# Shaping a minibinder against a Rieske protein

An arginine stands in an aromatic stretch of this target, with a tryptophan and a histidine before it and another tryptophan after. The target is a Rieske (2Fe-2S) protein from Leucobacter allii, and our starting point was a helical minibinder of 81 residues.

Target: MSGGIDIGAWQDFPDRTLVRVEVGGMELGVCRWGERIYAFRNACPHEGAPLCAGFLQKKLTAETSIARGAPDVALTVSEDEPVVLCPWHRWEFQLEDGAAAAPGFRMRTYRVRREADRVVLSLGRK

Starting binder: SIKFSLSQLFSLAETFVKNAKNEEELHLAVRVFIHLLIKFIASLDEDTEDYKKAKELKNELLSEKRLSSSDLLKMIKEFAN

Computed backbone of the complex, before any changes:
Amino acid sequence: MSGGIDIGAWQDFPDRTLVRVEVGGMELGVCRWGERIYAFRNACPHEGAPLCAGFLQKKLTAETSIARGAPDVALTVSEDEPVVLCPWHRWEFQLEDGAAAAPGFRMRTYRVRREADRVVLSLGRK
Amino acid sequence: SIKFSLSQLFSLAETFVKNAKNEEELHLAVRVFIHLLIKFIASLDEDTEDYKKAKELKNELLSEKRLSSSDLLKMIKEFAN
């Protein structure tokens, strides 16, 4: 069994909450979203902001149209696609894969899973 | 999707910012504007002036600390000219 690290009880991670965890001198953010759980480096790839001090949001998609001869915008909020917003700047990253809304940076993510009532982190690789 | 002119995009952004009644609505307005800028930029040839203006404004918004409504409106107007 390679690299699995028990980082706490499932109950230590309240739903829809950014939780800071230290593992081997590395600071991580962990976030539950219903039955799913995510882990990411607590450092924004832009300028190092602590992402756990940021804002948990849902993925936003904006579609443009012309309504009655004028520009209009239709917004879609993806209920099951959480993102974290940087507390310093307006960068936002998907918790699933670290993809940013804007090009240039990707948030470092880690595999994490529930095993019974424990949460297990994998640092090995992607 | 319908392609906007840069003038239309700036007009939408001004409307969103002016209509924001609190910090939460202002934050959402700016968030929407950035997403629209990203989409607009992706639809353009890199050689156009509109591409350069939109990209510069996007980078400014992503690099600045939070700005007031008046600061945002001023910034949008400066880039529109």

All structures and binding changes here were computed, reflecting how a model rated each variant's interface, and none was measured.

## Candidate 1

We began with I to H at position 2 and R to H at position 31. I2 lay against the target's S65 and I66, its backbone hydrogen-bonded to T64. R31 touched the target's L60 and L85, hydrogen-bonded to the K58 backbone and formed a salt bridge with E92.

The predicted interaction suffered badly, leaving no reliable placement. Histidine lacks arginine's reach and dependable charge, but either change could have been responsible.

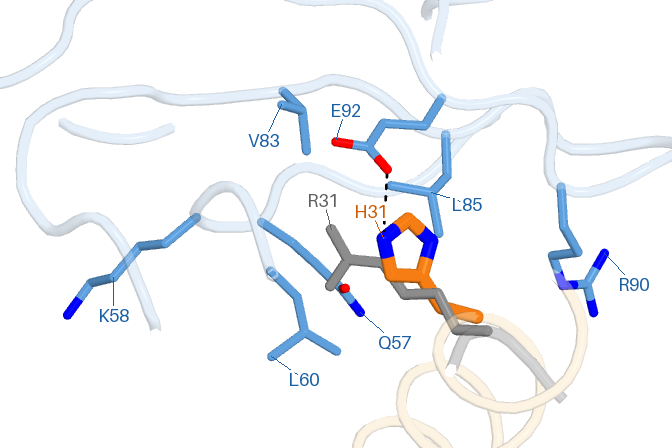
R to H at position 31 near the target's K58, L60 and E92, with the old side chain gray, the new one orange and target residues blue. Only one of the repeated predictions is pictured each time, with dashes for its possible hydrogen bonds; the text follows the consensus of the predictions, so the two can differ.

## Candidate 2

Next came Q to V at position 8, where the first helix rested on the target's P71. With valine introduced, the modelled complex was about as tight as the running best, still the starting design. Valine also touched P71, suggesting that this contact needed no amide.

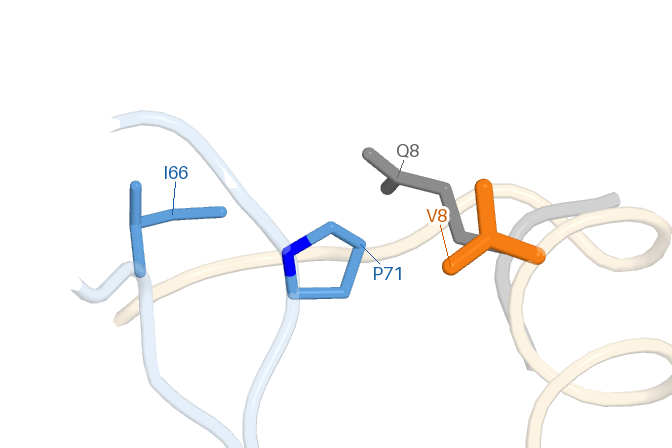
Q to V at position 8, beside the target's I66 and P71.

## Candidate 3

The same P71 contact was tested by Q to N at position 8. Predicted affinity was roughly maintained. Asparagine still reached the proline, so a shorter side chain apparently sufficed.

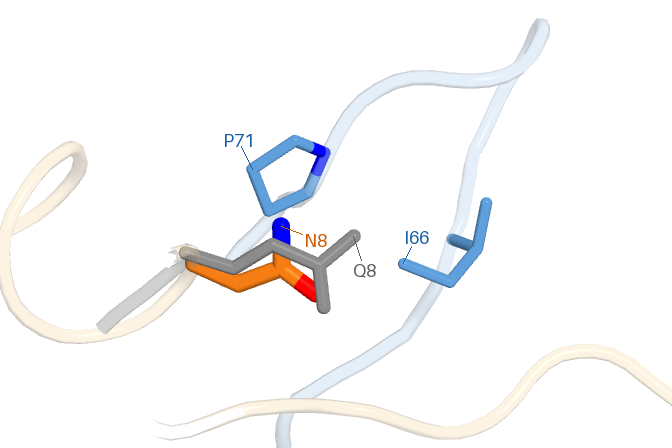
Q to N at position 8, beside the target's I66 and P71.

## Candidate 4

This candidate combined R to E at position 31, the partner of the target's E92, with L to F at position 62. L62 leaned on the target's R90 and W91, with a backbone hydrogen bond to the latter.

The computed interaction suffered severely, and no trustworthy complex emerged. Charge reversal was a plausible cause, though the pair could not separate it from phenylalanine's bulk.

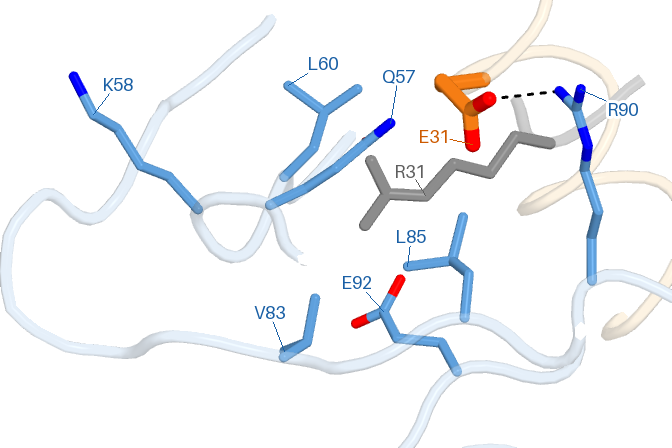
R to E at position 31, near the target's K58, L60 and E92.

## Candidate 5

Here R to E at position 31 came alone, replacing the arginine that bridged to the target's E92. The predicted complex was far weaker, again without a credible pose, so this change was enough by itself. Glutamate would probably repel E92, and it could not donate arginine's hydrogen bond to the target's K58 backbone.

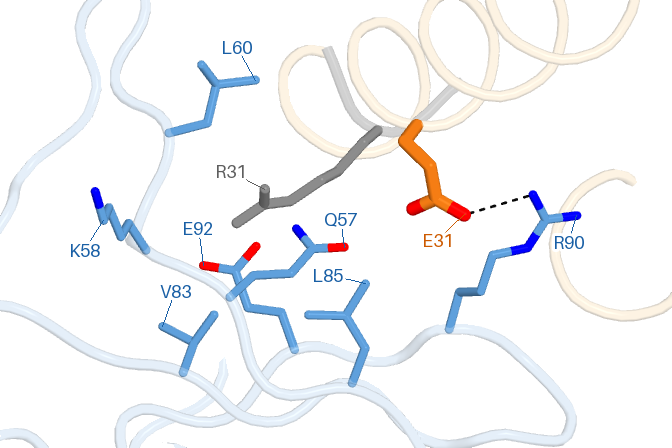
R to E at position 31, with the target's Q57, K58, L85 and E92.

## Candidate 6

We then had S to N at position 63 and R to G at position 66. The S63 backbone hydrogen-bonded to the target's H89, while R66 grazed its F55 and R90.

Expected affinity held about level. N63 only brushed the target's H46 and H89, and G66 made a backbone hydrogen bond with its W88. The target's R90 lost packing against the binder's V30, I34 and L62 but gained a hydrogen bond from H27. Gains and losses may have cancelled.

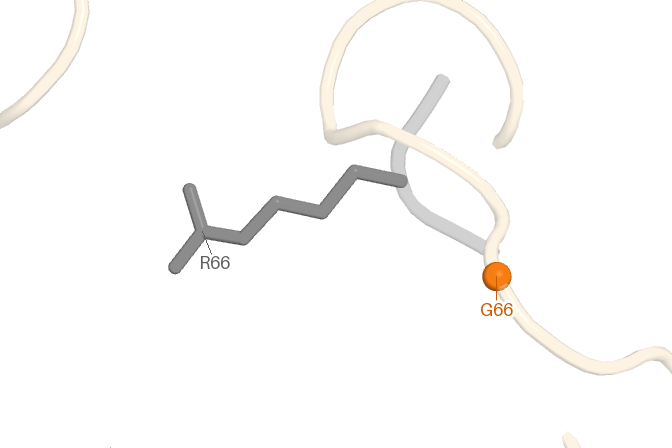
R to G at position 66, with the old binder laid onto the new pose and no target residue close enough to draw.

## Candidate 7

L to S at position 61 altered a third-helix residue that scarcely met the target's R90. The predicted interaction suffered greatly, with no dependable binding arrangement. So slight a contact does not explain that; perhaps the leucine supported the binder's own fold.

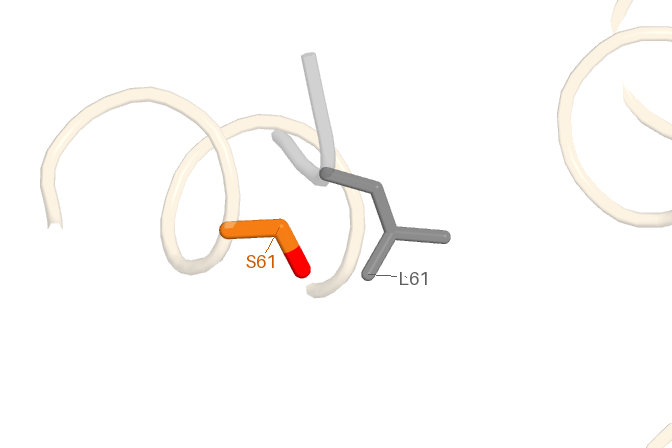
L to S at position 61, with no target residue close enough to draw.

## Candidate 8

K to W at position 65 replaced a loop lysine that skimmed the target's W88 and H89. With tryptophan there, the modelled complex was essentially no different in strength.

The ring packed against the target's F55, L85 and R90, and the residue hydrogen-bonded to the C86 and P87 backbone. However, the binder's L62 and S63 lost their bonds to the target's W91 and H89, possibly offsetting the gain.

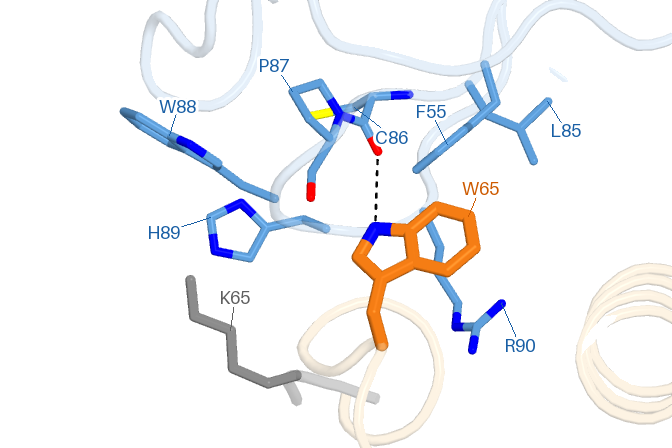
K to W at position 65, among the target's F55 and L85 through R90.

## Candidate 9

I to Y at position 38 changed a second-helix residue resting on the target's A102. Predicted affinity worsened. Tyrosine reached both A102 and P103, while the binder's L62 and S63 lost their backbone hydrogen bonds. The ring may have been too bulky, since candidate 8 had lost those same bonds without a net penalty.

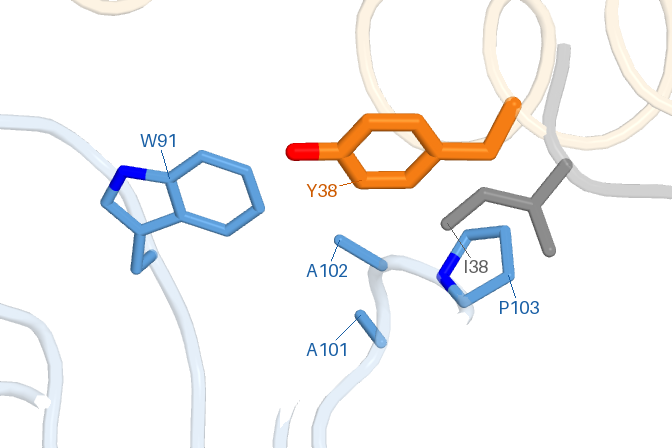
I to Y at position 38, near the target's W91, A102 and P103.

## Candidate 10

With L to N at position 36, the residue at stake sat against the target's A62 and V73. The computed interaction suffered heavily, and the binder found no convincing position. An amide probably suited this nonpolar patch poorly, and may also have unsettled the helix.

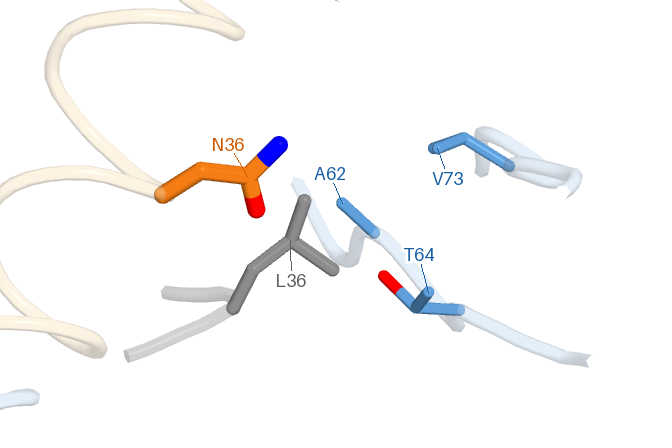
L to N at position 36, facing the target's A62, T64 and V73.

## Candidate 11

S to N at position 63 returned alone, at the serine whose backbone bonded to the target's H89. The predicted complex was tighter, and this became the running best.

Asparagine lay against the target's H46 and hydrogen-bonded to H46 and W91, probably helped by its extra reach. In hindsight, the glycine in candidate 6 seems to have masked this benefit.

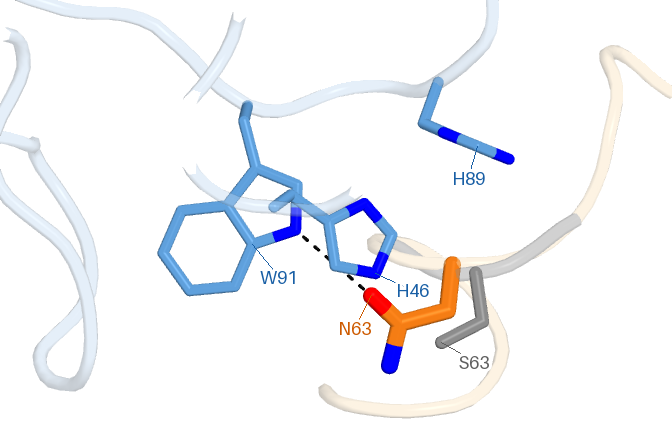
S to N at position 63, with the target's H46, H89 and W91.

## Candidate 12

On that background came Q to M at position 8, where glutamine now only grazed the target's P71. Modelled affinity fell.

Methionine packed on the target's I66 and P71, but the binder's S1 lost its hold on the target's E63, and I2 lost a backbone bond to T64. Unlike the shorter valine and asparagine, it may have crowded the binder's N-terminus.

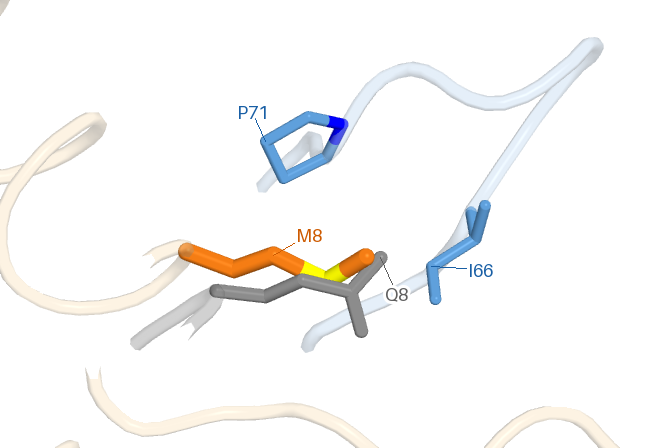
Q to M at position 8, beside the target's I66 and P71.

## Candidate 13

V to R at position 30 replaced a valine lying against the target's R90. The predicted interaction benefited, and we carried the change forward.

The new arginine hydrogen-bonded to the target's H89 backbone, and the binder's H27 now packed on R90. A long donor reaching a backbone carbonyl plausibly outweighed the lost valine contact.

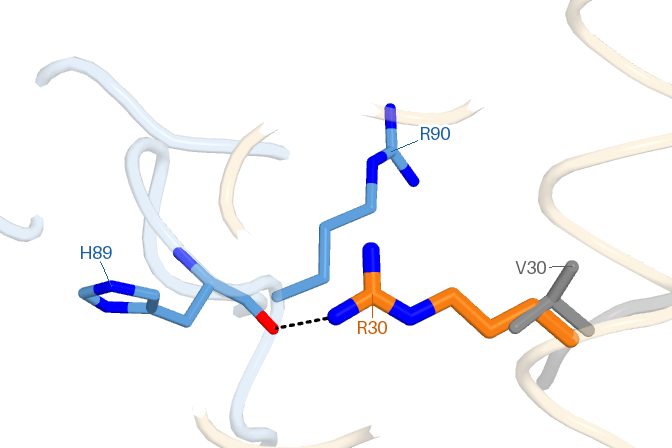
V to R at position 30, near the target's H89 and R90.

## Candidate 14

Next were E to S at position 64 and K to R at position 65. E64 lightly touched the target's W88 and H89, and K65 packed against both. With the pair introduced, the modelled complex was tighter and became the running best.

S64 stayed peripheral, while R65 kept the packing and added a salt bridge to the target's E47. That bridge may have helped, as might removing a nearby negative charge; neither change was tested alone.

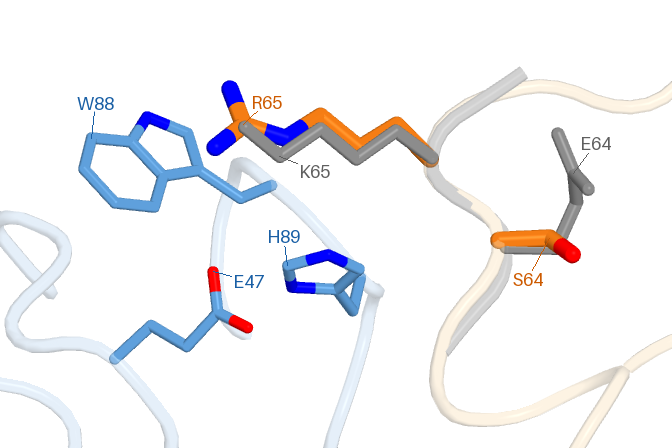
E to S at position 64 and K to R at position 65, by the target's E47, W88 and H89.

## Candidate 15

This candidate paired H to Q at position 27 with H to K at position 35. H27 rested on the target's R90, while H35 touched its L60 and hydrogen-bonded to E92.

Predicted affinity worsened. K35 formed a salt bridge with E92, but Q27 hardly reached R90, and the binder's R31 lost a hydrogen bond to the target's Q57. Either histidine's ring may have been missed.

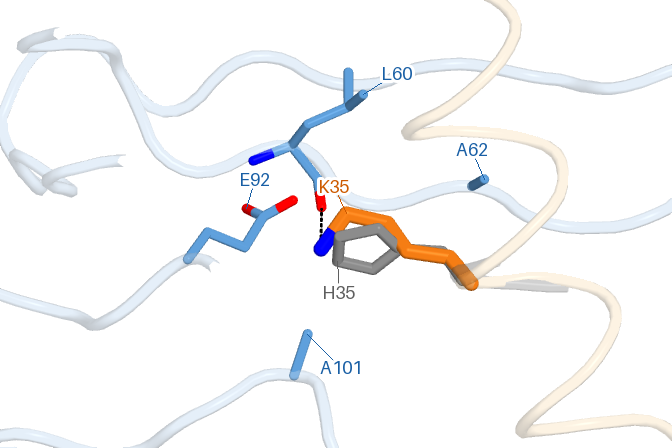
H to K at position 35, near the target's L60, A62 and E92.

## Candidate 16

H to Y at position 27, against the target's R90, came with N to R at position 63, the hydrogen-bond partner of its H46. The computed interaction suffered.

Tyrosine kept the R90 contact, whereas R63 lost the H46 bond and merely brushed the target's H89. That loss seems the likelier cause, though it was not isolated.

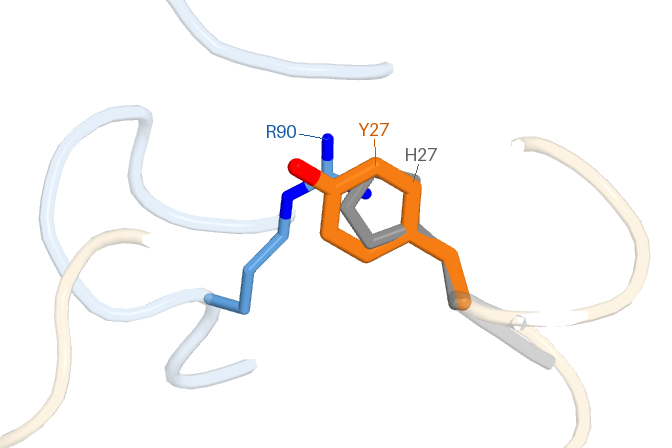
H to Y at position 27, beside the target's R90.

## Candidate 17

N to D at position 63 again altered the partner of the target's H46. With aspartate, the predicted complex was about equally tight, and the running best stood. The H46 bond persisted, suggesting that size and hydrogen bonding mattered more than charge.

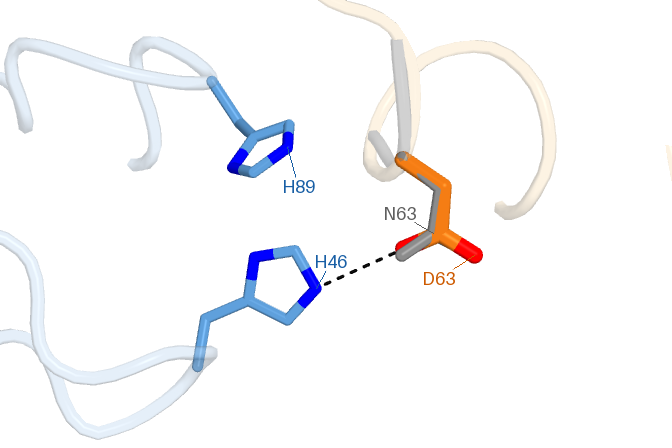
N to D at position 63, with the target's H46 and H89.

## What this target wants

The overall best was candidate 14, predicted to bind far better than the start, with a confidently modelled interface. It carried V to R at position 30, S to N at position 63, E to S at position 64 and K to R at position 65.

Final binder: SIKFSLSQLFSLAETFVKNAKNEEELHLARRVFIHLLIKFIASLDEDTEDYKKAKELKNELLNSRRLSSSDLLKMIKEFAN

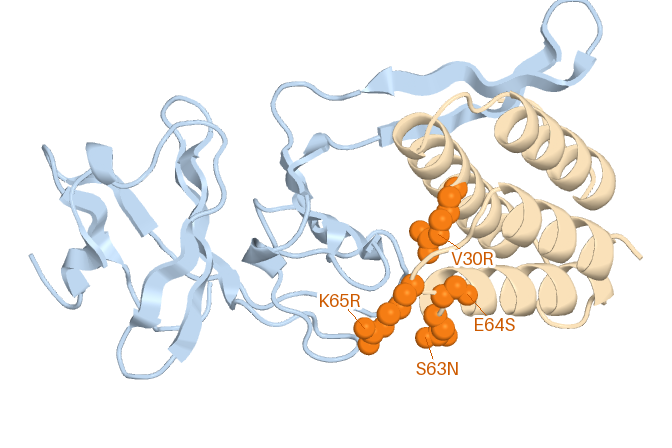
The final complex, with the target pale blue, the binder pale orange and side chains differing from the start as orange spheres.

The predictions favored a second helix with arginine at 31 facing the target's E92, leucine at 36 against its A62, and arginine at 30 reaching its H89 backbone. The binder's I2, F4, L12 and F16 supplied nonpolar packing along the target's T64 to V73 stretch. Position 63 suited asparagine or aspartate for bonding to the target's H46. Serine at 64 with arginine at 65 was favored as a pair, the arginine meeting the target's E47.

The predictions argued against a negative charge at 31, small polar replacements for the leucines at 36 and 61, tyrosine at 38, methionine at 8, and replacing the histidines at 27 and 35 together. Extra contacts at one position did not guarantee better predicted binding, as they often came with losses elsewhere.